# Minibinder changes at the surface of Gar1

The target was the H/ACA RNA-protein complex protein Gar1 from a Candidatus Methanomethylophilaceae archaeon.

Target sequence: MDYLGEVETITHDGKIIVRAVTTPDVNNTVFDSLEHKIGTVKRVFGPVDSPYVTVLPTTKADLNGYLNKKTYFKGENRNGKDKGRRGRN

Starting binder: MSEEKYEVEFEIEIEKEPNDDKENYGNARMIILRGGKIIEDKTVKFFFLNVSFSEIKEKAEEIARLYAKNLGLPEDVIEIIKAEIEELQ

Folding the sequences together gives this model.
Amino acid sequence: MDYLGEVETITHDGKIIVRAVTTPDVNNTVFDSLEHKIGTVKRVFGPVDSPYVTVLPTTKADLNGYLNKKTYFKGENRNGKDKGRRGRN
Amino acid sequence: MSEEKYEVEFEIEIEKEPNDDKENYGNARMIILRGGKIIEDKTVKFFFLNVSFSEIKEKAEEIARLYAKNLGLPEDVIEIIKAEIEELQ
């Protein structure tokens, strides 16, 4: 399980925005620090060195409880090591 | 505790990848003004995954607001006066 980043904001339509330290792939599963599933990656956008990740949450209740929490993900990311080709990281 | 607004101009120039509409890169310029004077002029490389060009264009103001908040501006003092997306040829 790899570190994704910290939750920066919750949108009014009920999505979680994580300020990430790496670029995950779409549909990667996102977890809290206790390995509880938070949701899945919907899209990535923003600065290349610290992108924003939109997470589609598994529940719509108490989303503000995620604010400032550390998040983690499972699955192959865009900068994965199994391809052999990467720019950096 | 200022009651004054920060005016924000935001422009992204997108370099469209020829074979994949899933991933786009661009340069995002944010200009922040106060009292008609430029107090910040920043250009950073932006990246978009699973966001089409038309979605980026439609969401330009939302993206500008999120990035301005990330730079430290409180949301209640942000006024987006320009949010434009251009495709480089």

All structures and outcomes here were computed, so statements about binding are predictions with no affinity measurements behind them.

## The binder's third strand

The first candidate changed Lys45→Arg, Phe46→Tyr and Leu49→Met in the binder. Lys45 had paired its backbone with target Val48, Phe46 had rested on target Gly46 and Pro47, and Leu49 had paired with target Val44 while reaching Val26 and Arg78. The set was expected to hurt binding. Most contacts survived, but Met49 missed target Arg78 and binder Asn70 lost target Arg19. Those losses may have mattered, though no single change could be blamed.

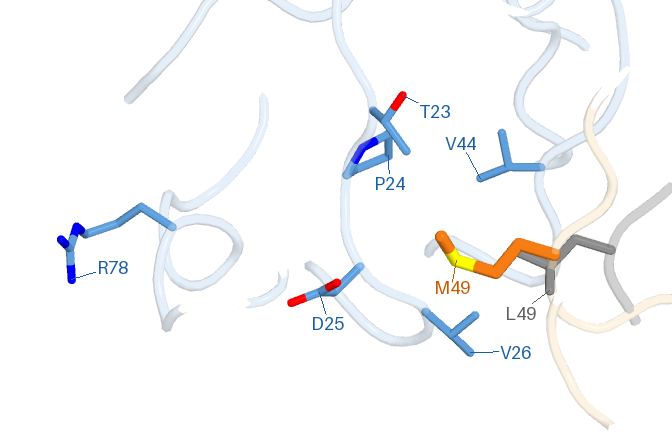
Leu49→Met near target Val26, Val44 and Arg78, with the old side chain gray, the new one orange and target residues blue. Dashes in these pictures mark polar contacts in a single prediction; the text counts only contacts that most of the models share.

The next candidate, again built on the starting design, combined Phe48→Leu, Leu49→Tyr and Lys69→Leu. Phe48 had lain against target Phe45 and Leu49 against target Val26, Val44 and Arg78, while Lys69 had no steady partner. This was expected to hurt badly. Tyr49 added a hydrogen bond to target Asp25, but Leu48 only grazed target Val44 and Phe45, and Leu69 hardly reached target Glu8. Losing the contact between two aromatic rings was a plausible cost.

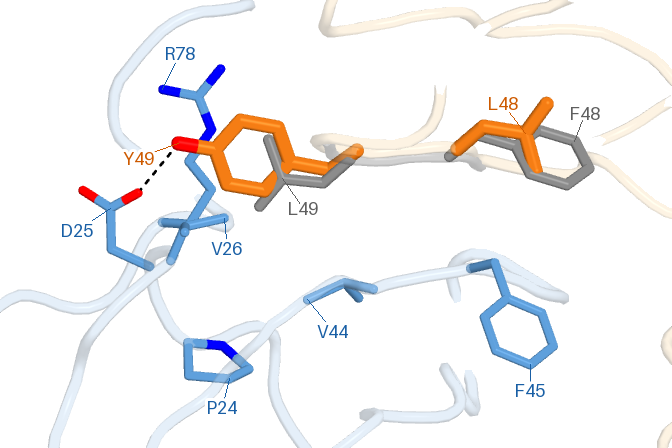
Leu49→Tyr and Phe48→Leu beside target Asp25, Val44 and Phe45.

Glu23→Gln, Phe48→Ala and Leu49→Val altered the binder's salt bridge to target Arg78 and its contacts with target Phe45 and Val44. The combination was expected to hurt severely. No reliable bound arrangement emerged, perhaps because shrinking two neighboring side chains removed too much nonpolar surface.

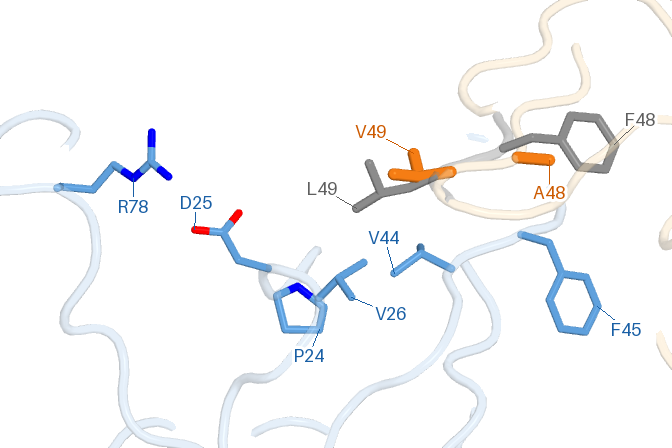
Leu49→Val and Phe48→Ala near target Val26, Val44 and Phe45.

Then came Phe46→Arg, Phe47→Pro and Leu49→Ile. Phe46 had covered target Gly46 and Pro47, Phe47 had touched target Thr23, Val44 and Val48, and the backbones of Phe47 and Leu49 had bonded to target Gly46 and Val44. These changes were also expected to hurt greatly, and the binder could not be placed with confidence. Proline was the natural suspect, since it lacks the backbone NH used in strand pairing.

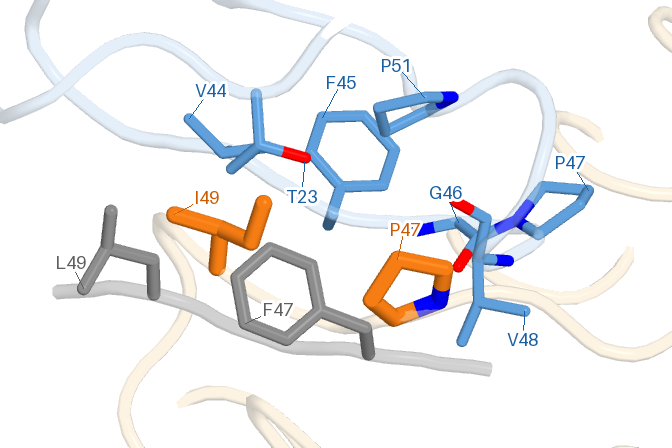
Phe47→Pro and Leu49→Ile, laid onto the earlier pose beside target Val44, Gly46 and Val48.

## The helix and the neighboring strands

Glu23→Met, Leu66→Ile and Asn70→Glu followed. Glu23 had paired with target Arg78. On the helix, Leu66 had touched target Phe45 and Tyr52, and Asn70 had hydrogen-bonded to target Arg19 and Tyr52. Little difference was expected, so the starting design remained the current lead. All three replacements stayed near the same partners, although Glu70 made neither hydrogen bond. Binder Asp20 took over the salt bridge to target Arg78, possibly compensating.

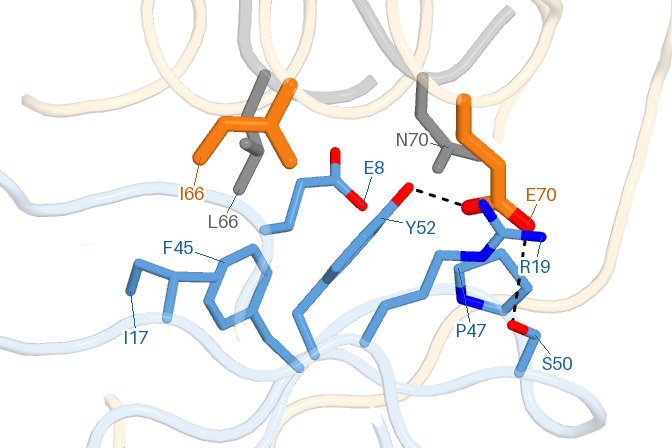
Asn70→Glu and Leu66→Ile near target Arg19, Phe45 and Tyr52.

Another candidate carried Lys45→Leu, Leu66→Asp and Asn70→Gln, at positions that had met target Val48, the Phe45 and Tyr52 rings, and Arg19 and Tyr52, respectively. It was expected to hurt considerably. The binder shifted, with Leu45 keeping its contacts and Gln70 touching target Arg19 and bonding to the backbone of target Ser50. Asp66 only brushed target Tyr52, suggesting that a short, charged side chain suited this aromatic patch poorly.

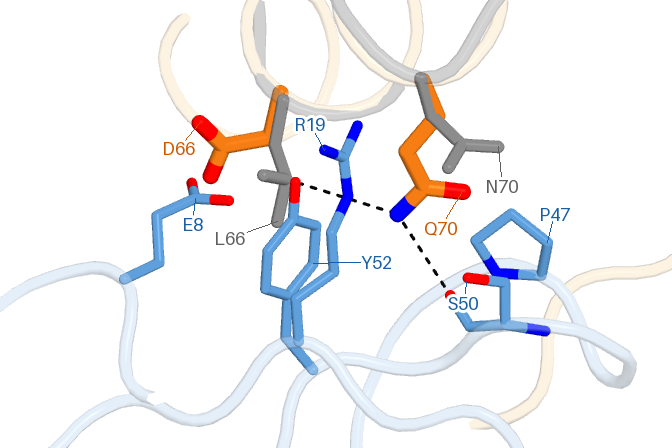
Asn70→Gln and Leu66→Asp near target Arg19, Ser50 and Tyr52, with the old binder laid onto the new pose.

Glu23→Gln, Leu49→Phe and Asn70→Thr replaced two partners of target Arg78 and the residue bonded to target Arg19 and Tyr52. Binding was expected to stay about the same, and the changes were dropped. Gln23 had no stable contact, Phe49 kept only target Val44, and Thr70 kept only target Tyr52, while binder Leu66 gained target Ile17. The Arg78 and Arg19 contacts therefore looked dispensable here.

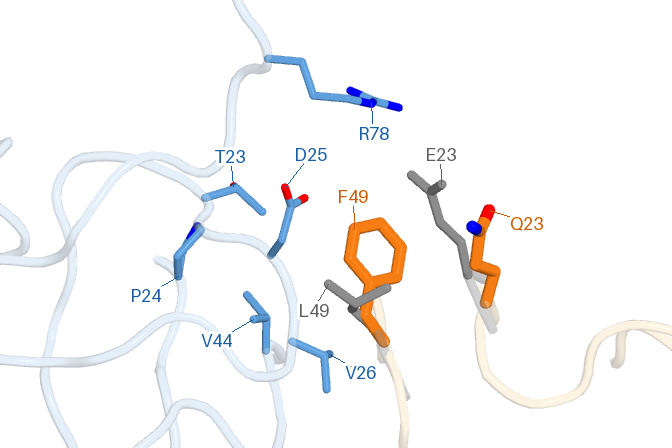
Leu49→Phe and Glu23→Gln near target Val26, Val44 and Arg78.

## The third strand and the loop after it

The next candidate joined Glu23→Thr, Phe47→Met and Val51→Phe. Glu23 had bridged to target Arg78, Phe47 had sat among target Thr23, Val44 and Val48, and Val51 had touched only target Arg43. Together they were expected to help, and this became the current lead. Binder Thr23 hydrogen-bonded to target Arg78, and Met47 preserved the earlier contacts. Phe51 reached both Arg43 and Phe45 of the target, and binder Asn50 gained a backbone hydrogen bond to that arginine. Better coverage of target Phe45 was a likely contributor, though it was not tested alone.

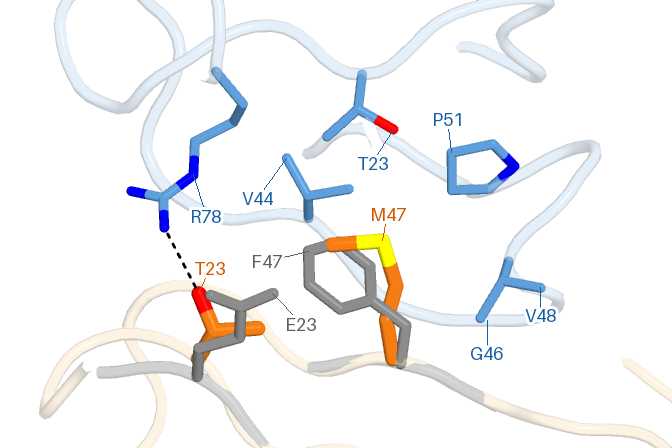
Phe47→Met and Glu23→Thr near target Thr23, Val44, Val48 and Arg78.

On that new background came Leu49→Tyr, Ile63→Gln and Tyr67→His. Leu49 had met target Val26, Val44 and Arg78, Ile63 target Phe45, and Tyr67 target Pro47. The trio was expected to hurt a great deal. Every one of those contacts remained and Tyr49 added target Asp25, so the contacts did not explain the result. More polar side chains may have made poorer neighbors for the target's phenylalanine and proline.

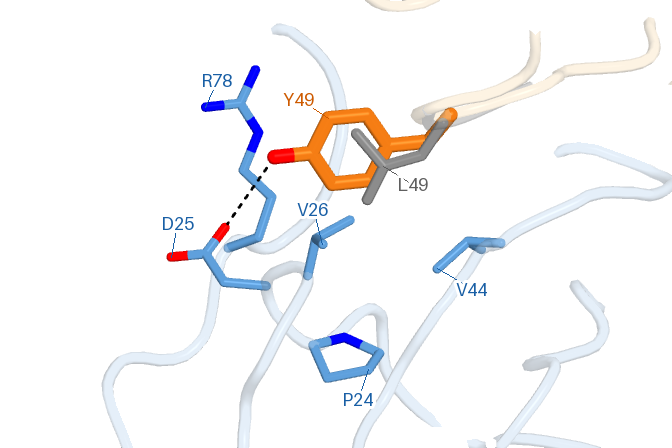
Leu49→Tyr near target Asp25, Val26, Val44 and Arg78.

Thr23→Lys, Asn24→Trp and Met47→Phe came next. Binder Thr23 had bonded to target Arg78, Asn24 had no regular partner, and Met47 had touched target Thr23, Val44 and Val48. This candidate was expected to help and took over as the current lead. Neither Lys23 nor Trp24 held a steady target contact, but the restored Phe47 extended to target Gly46, Pro47 and Pro51. That broader fit may have outweighed some drawbacks: binder Tyr25 lost target Val48, Leu49 lost target Val26 and Arg78, and binder Lys59 approached the like-charged target Arg43.

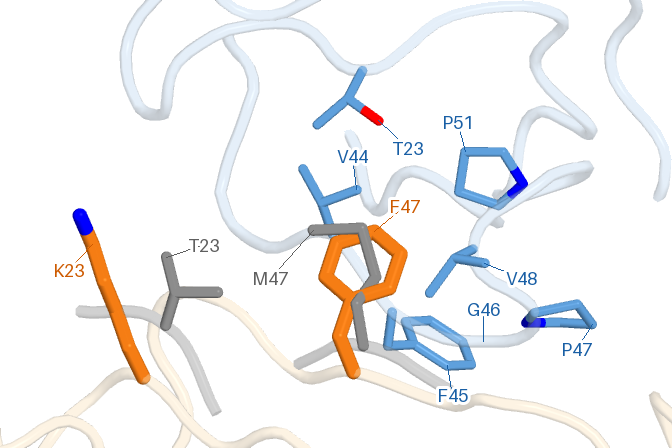
Met47→Phe and Thr23→Lys, with target Val44, Gly46, Pro47, Val48 and Pro51.

Phe46→Ile, Phe48→Leu and Asn70→Glu replaced the rings lying on target Gly46, Pro47 and Phe45, along with an amide now bonded to target Glu8, Arg19 and Tyr52. The result was expected to hurt. Leu48 kept target Phe45, and Glu70 formed a salt bridge with target Arg19. However, Ile46 missed target Pro47 and binder Lys45 came away from target Val48. Fraying at that end of the strand probably cost more than the salt bridge and a few new helix contacts returned.

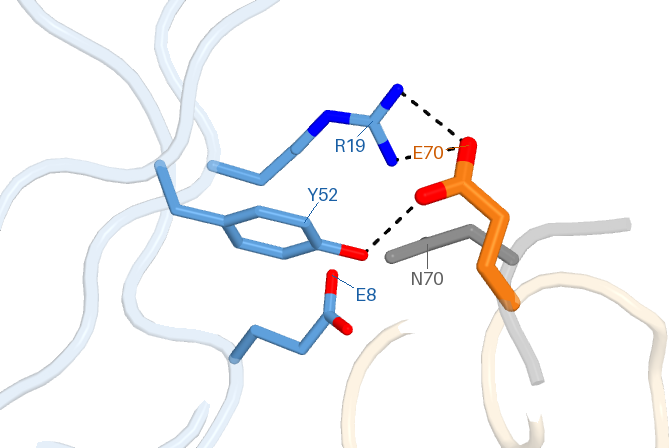
Asn70→Glu beside target Glu8, Arg19 and Tyr52.

Phe46→His, Phe47→His and Phe51→Gln exchanged the rings covering the target's Gly46–Pro47 stretch, its Val44-to-Pro51 surface, and its Arg43 and Phe45. They were expected to hurt substantially. His46 kept its partners, but His47 lost its side-chain contacts with target Gly46, Pro47 and Pro51. Gln51 gave up target Phe45 while bonding to the backbone of target Val44. Polar groups apparently could not replace so much hydrophobic contact.

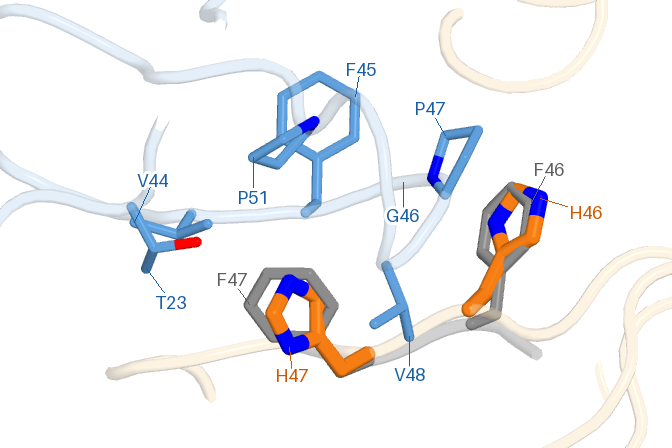
Phe47→His and Phe46→His near target Val44, Gly46, Pro47 and Pro51.

The following candidate held Phe46→Gln, Asn50→Tyr and Phe51→Trp. Phe46 had lain over target Gly46 and Pro47, Asn50 had touched target Val26 and bonded to target Lys42 and Arg43, and Phe51 had met target Arg43 and Phe45. Overall, this was expected to hurt. Gln46 made only glancing contact, and Tyr50 lost the bond to the target's Lys42 backbone. Trp51 kept both partners, but binder Ile63 lost target Phe45, perhaps displaced by the larger ring.

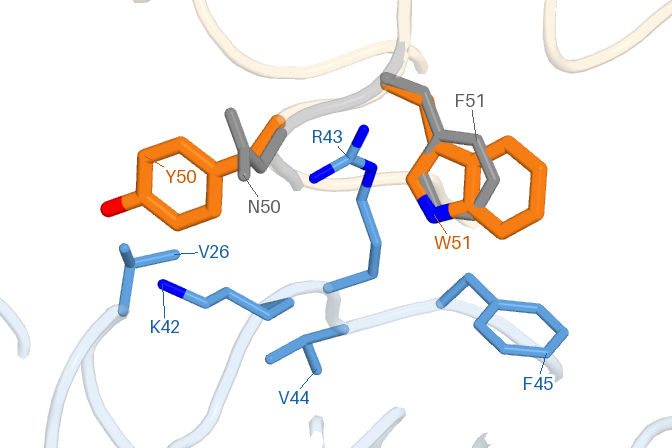
Asn50→Tyr and Phe51→Trp near target Val26, Lys42, Arg43 and Phe45.

## The helix face and the strand beside it

Phe46→Ile, Glu55→Gln and Leu66→Arg altered the contact with target Gly46 and Pro47, a salt bridge to target Arg43, and the contact with target Phe45 and Tyr52. The changes were expected to hurt. Arg66 reached target Glu8, Thr9 and Ile17 but left Phe45, while Gln55 scarcely met target Arg43. Ile46 again missed target Pro47. As before, a new salt bridge, here to Glu8, seemed insufficient to offset the losses.

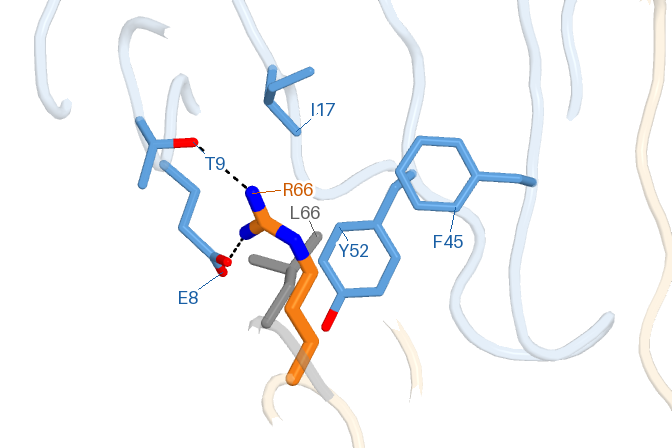
Leu66→Arg among target Glu8, Thr9, Ile17, Phe45 and Tyr52.

Leu49→Ile, Glu55→Leu and Leu66→Gln were then combined. Leu49 had paired with target Val44, Glu55 had bridged to target Arg43, and Leu66 had rested on target Phe45 and Tyr52. This set was expected to help, making it the current lead. Ile49 preserved the strand pairing, and Leu55 lay against target Arg43. Gln66 kept both aromatic partners, added target Ile17, and hydrogen-bonded to target Glu8 and Thr9. Binder Lys69 also bonded to target Thr9, while Asn70 traded its bond to target Arg19 for one to Ser50. Glutamine plausibly fitted because its methylene groups could cover the nonpolar patch while its amide reached the polar rim.

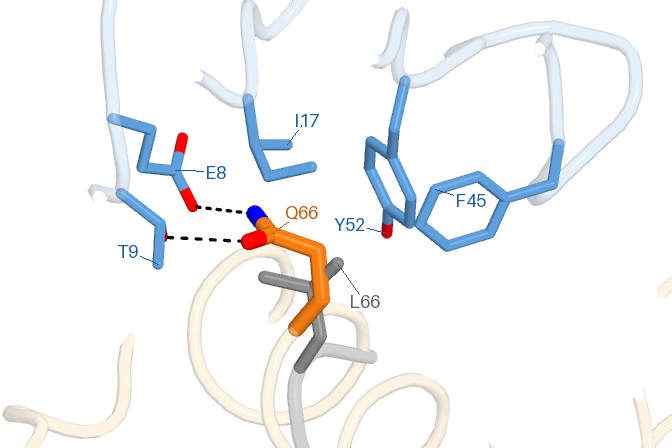
Leu66→Gln among target Glu8, Thr9, Ile17, Phe45 and Tyr52.

Lys45→Ile, Phe47→Met and Ile49→Tyr changed the three residues whose backbones paired with target Val48, Gly46 and Val44. This was expected to hurt heavily. Ile45 held on, but Met47 touched only target Thr23 and Tyr49 only target Asp25, and both lost their backbone bonds. Since methionine had been tolerated earlier, the tyrosine or the combination probably disturbed the pairing.

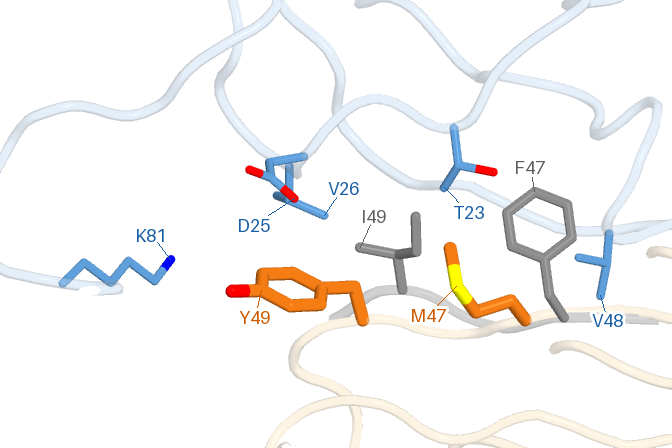
Phe47→Met and Ile49→Tyr near target Thr23, Asp25 and Val48, with the old binder laid onto the new pose.

Phe47→Trp, Gln66→Asp and Lys69→Leu replaced the ring spanning target Val44 to Pro51 and two helix residues bonded to target Glu8 and Thr9. The candidate was expected to hurt sharply. Trp47 kept its backbone bond, but its ring met only target Thr23 and Val48. Asp66 retained just a backbone bond to target Tyr52, and Leu69 merely skimmed target Glu8. Both the strand's fit and the helix's polar network appeared to suffer.

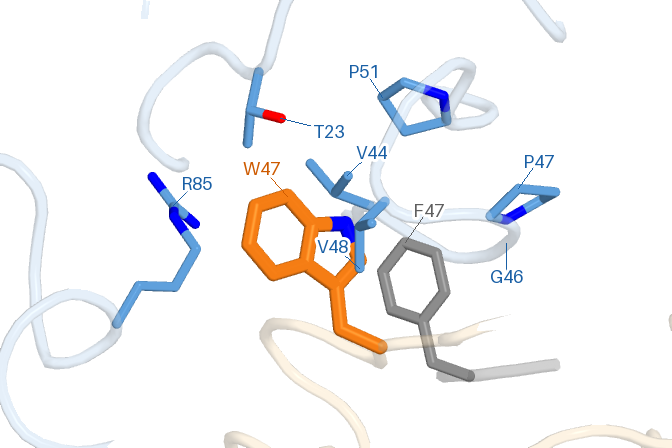
Phe47→Trp near target Thr23, Val44, Pro47, Val48 and Pro51.

## The interface as a whole

The best design was the one that introduced Ile49, Leu55 and Gln66, carrying forward Lys23, Trp24 and Phe51. It was predicted to bind far better than the start, with a confidently modelled interface.

Final binder: MSEEKYEVEFEIEIEKEPNDDKKWYGNARMIILRGGKIIEDKTVKFFFINFSFSLIKEKAEEIARQYAKNLGLPEDVIEIIKAEIEELQ

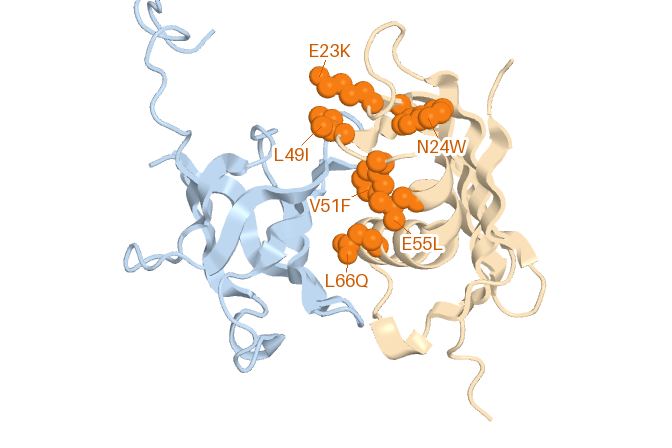
The final complex, with the target pale blue, the binder pale orange and side chains that differ from the start as orange spheres.

Because changes always came in groups, preferences at single positions remain inferences. The predictions favor a binder strand whose residues 45, 47 and 49 pair with the backbone of target Val48, Gly46 and Val44. They favor phenylalanine at binder positions 46 and 47, around target Gly46 and Pro47, and at 48 and 51, against target Phe45. Position 49 suits leucine or isoleucine, with phenylalanine tolerated, and Asn50 supplies a bond to the target's Lys42 backbone.

On the binder helix, the predictions favor Ile63 against target Phe45, Tyr67 against target Pro47, and Gln66 and Lys69 reaching target Glu8 and Thr9. Salt bridges from binder positions 23 and 55 appear optional, and position 70 has some latitude.

The predictions argue against proline in the paired strand, replacing Phe46 or shrinking Phe48, tyrosine at 49, aspartate at 66 and leucine at 69. More generally, they favor keeping the target's nonpolar surface covered and adding polar contacts only where that cover survives.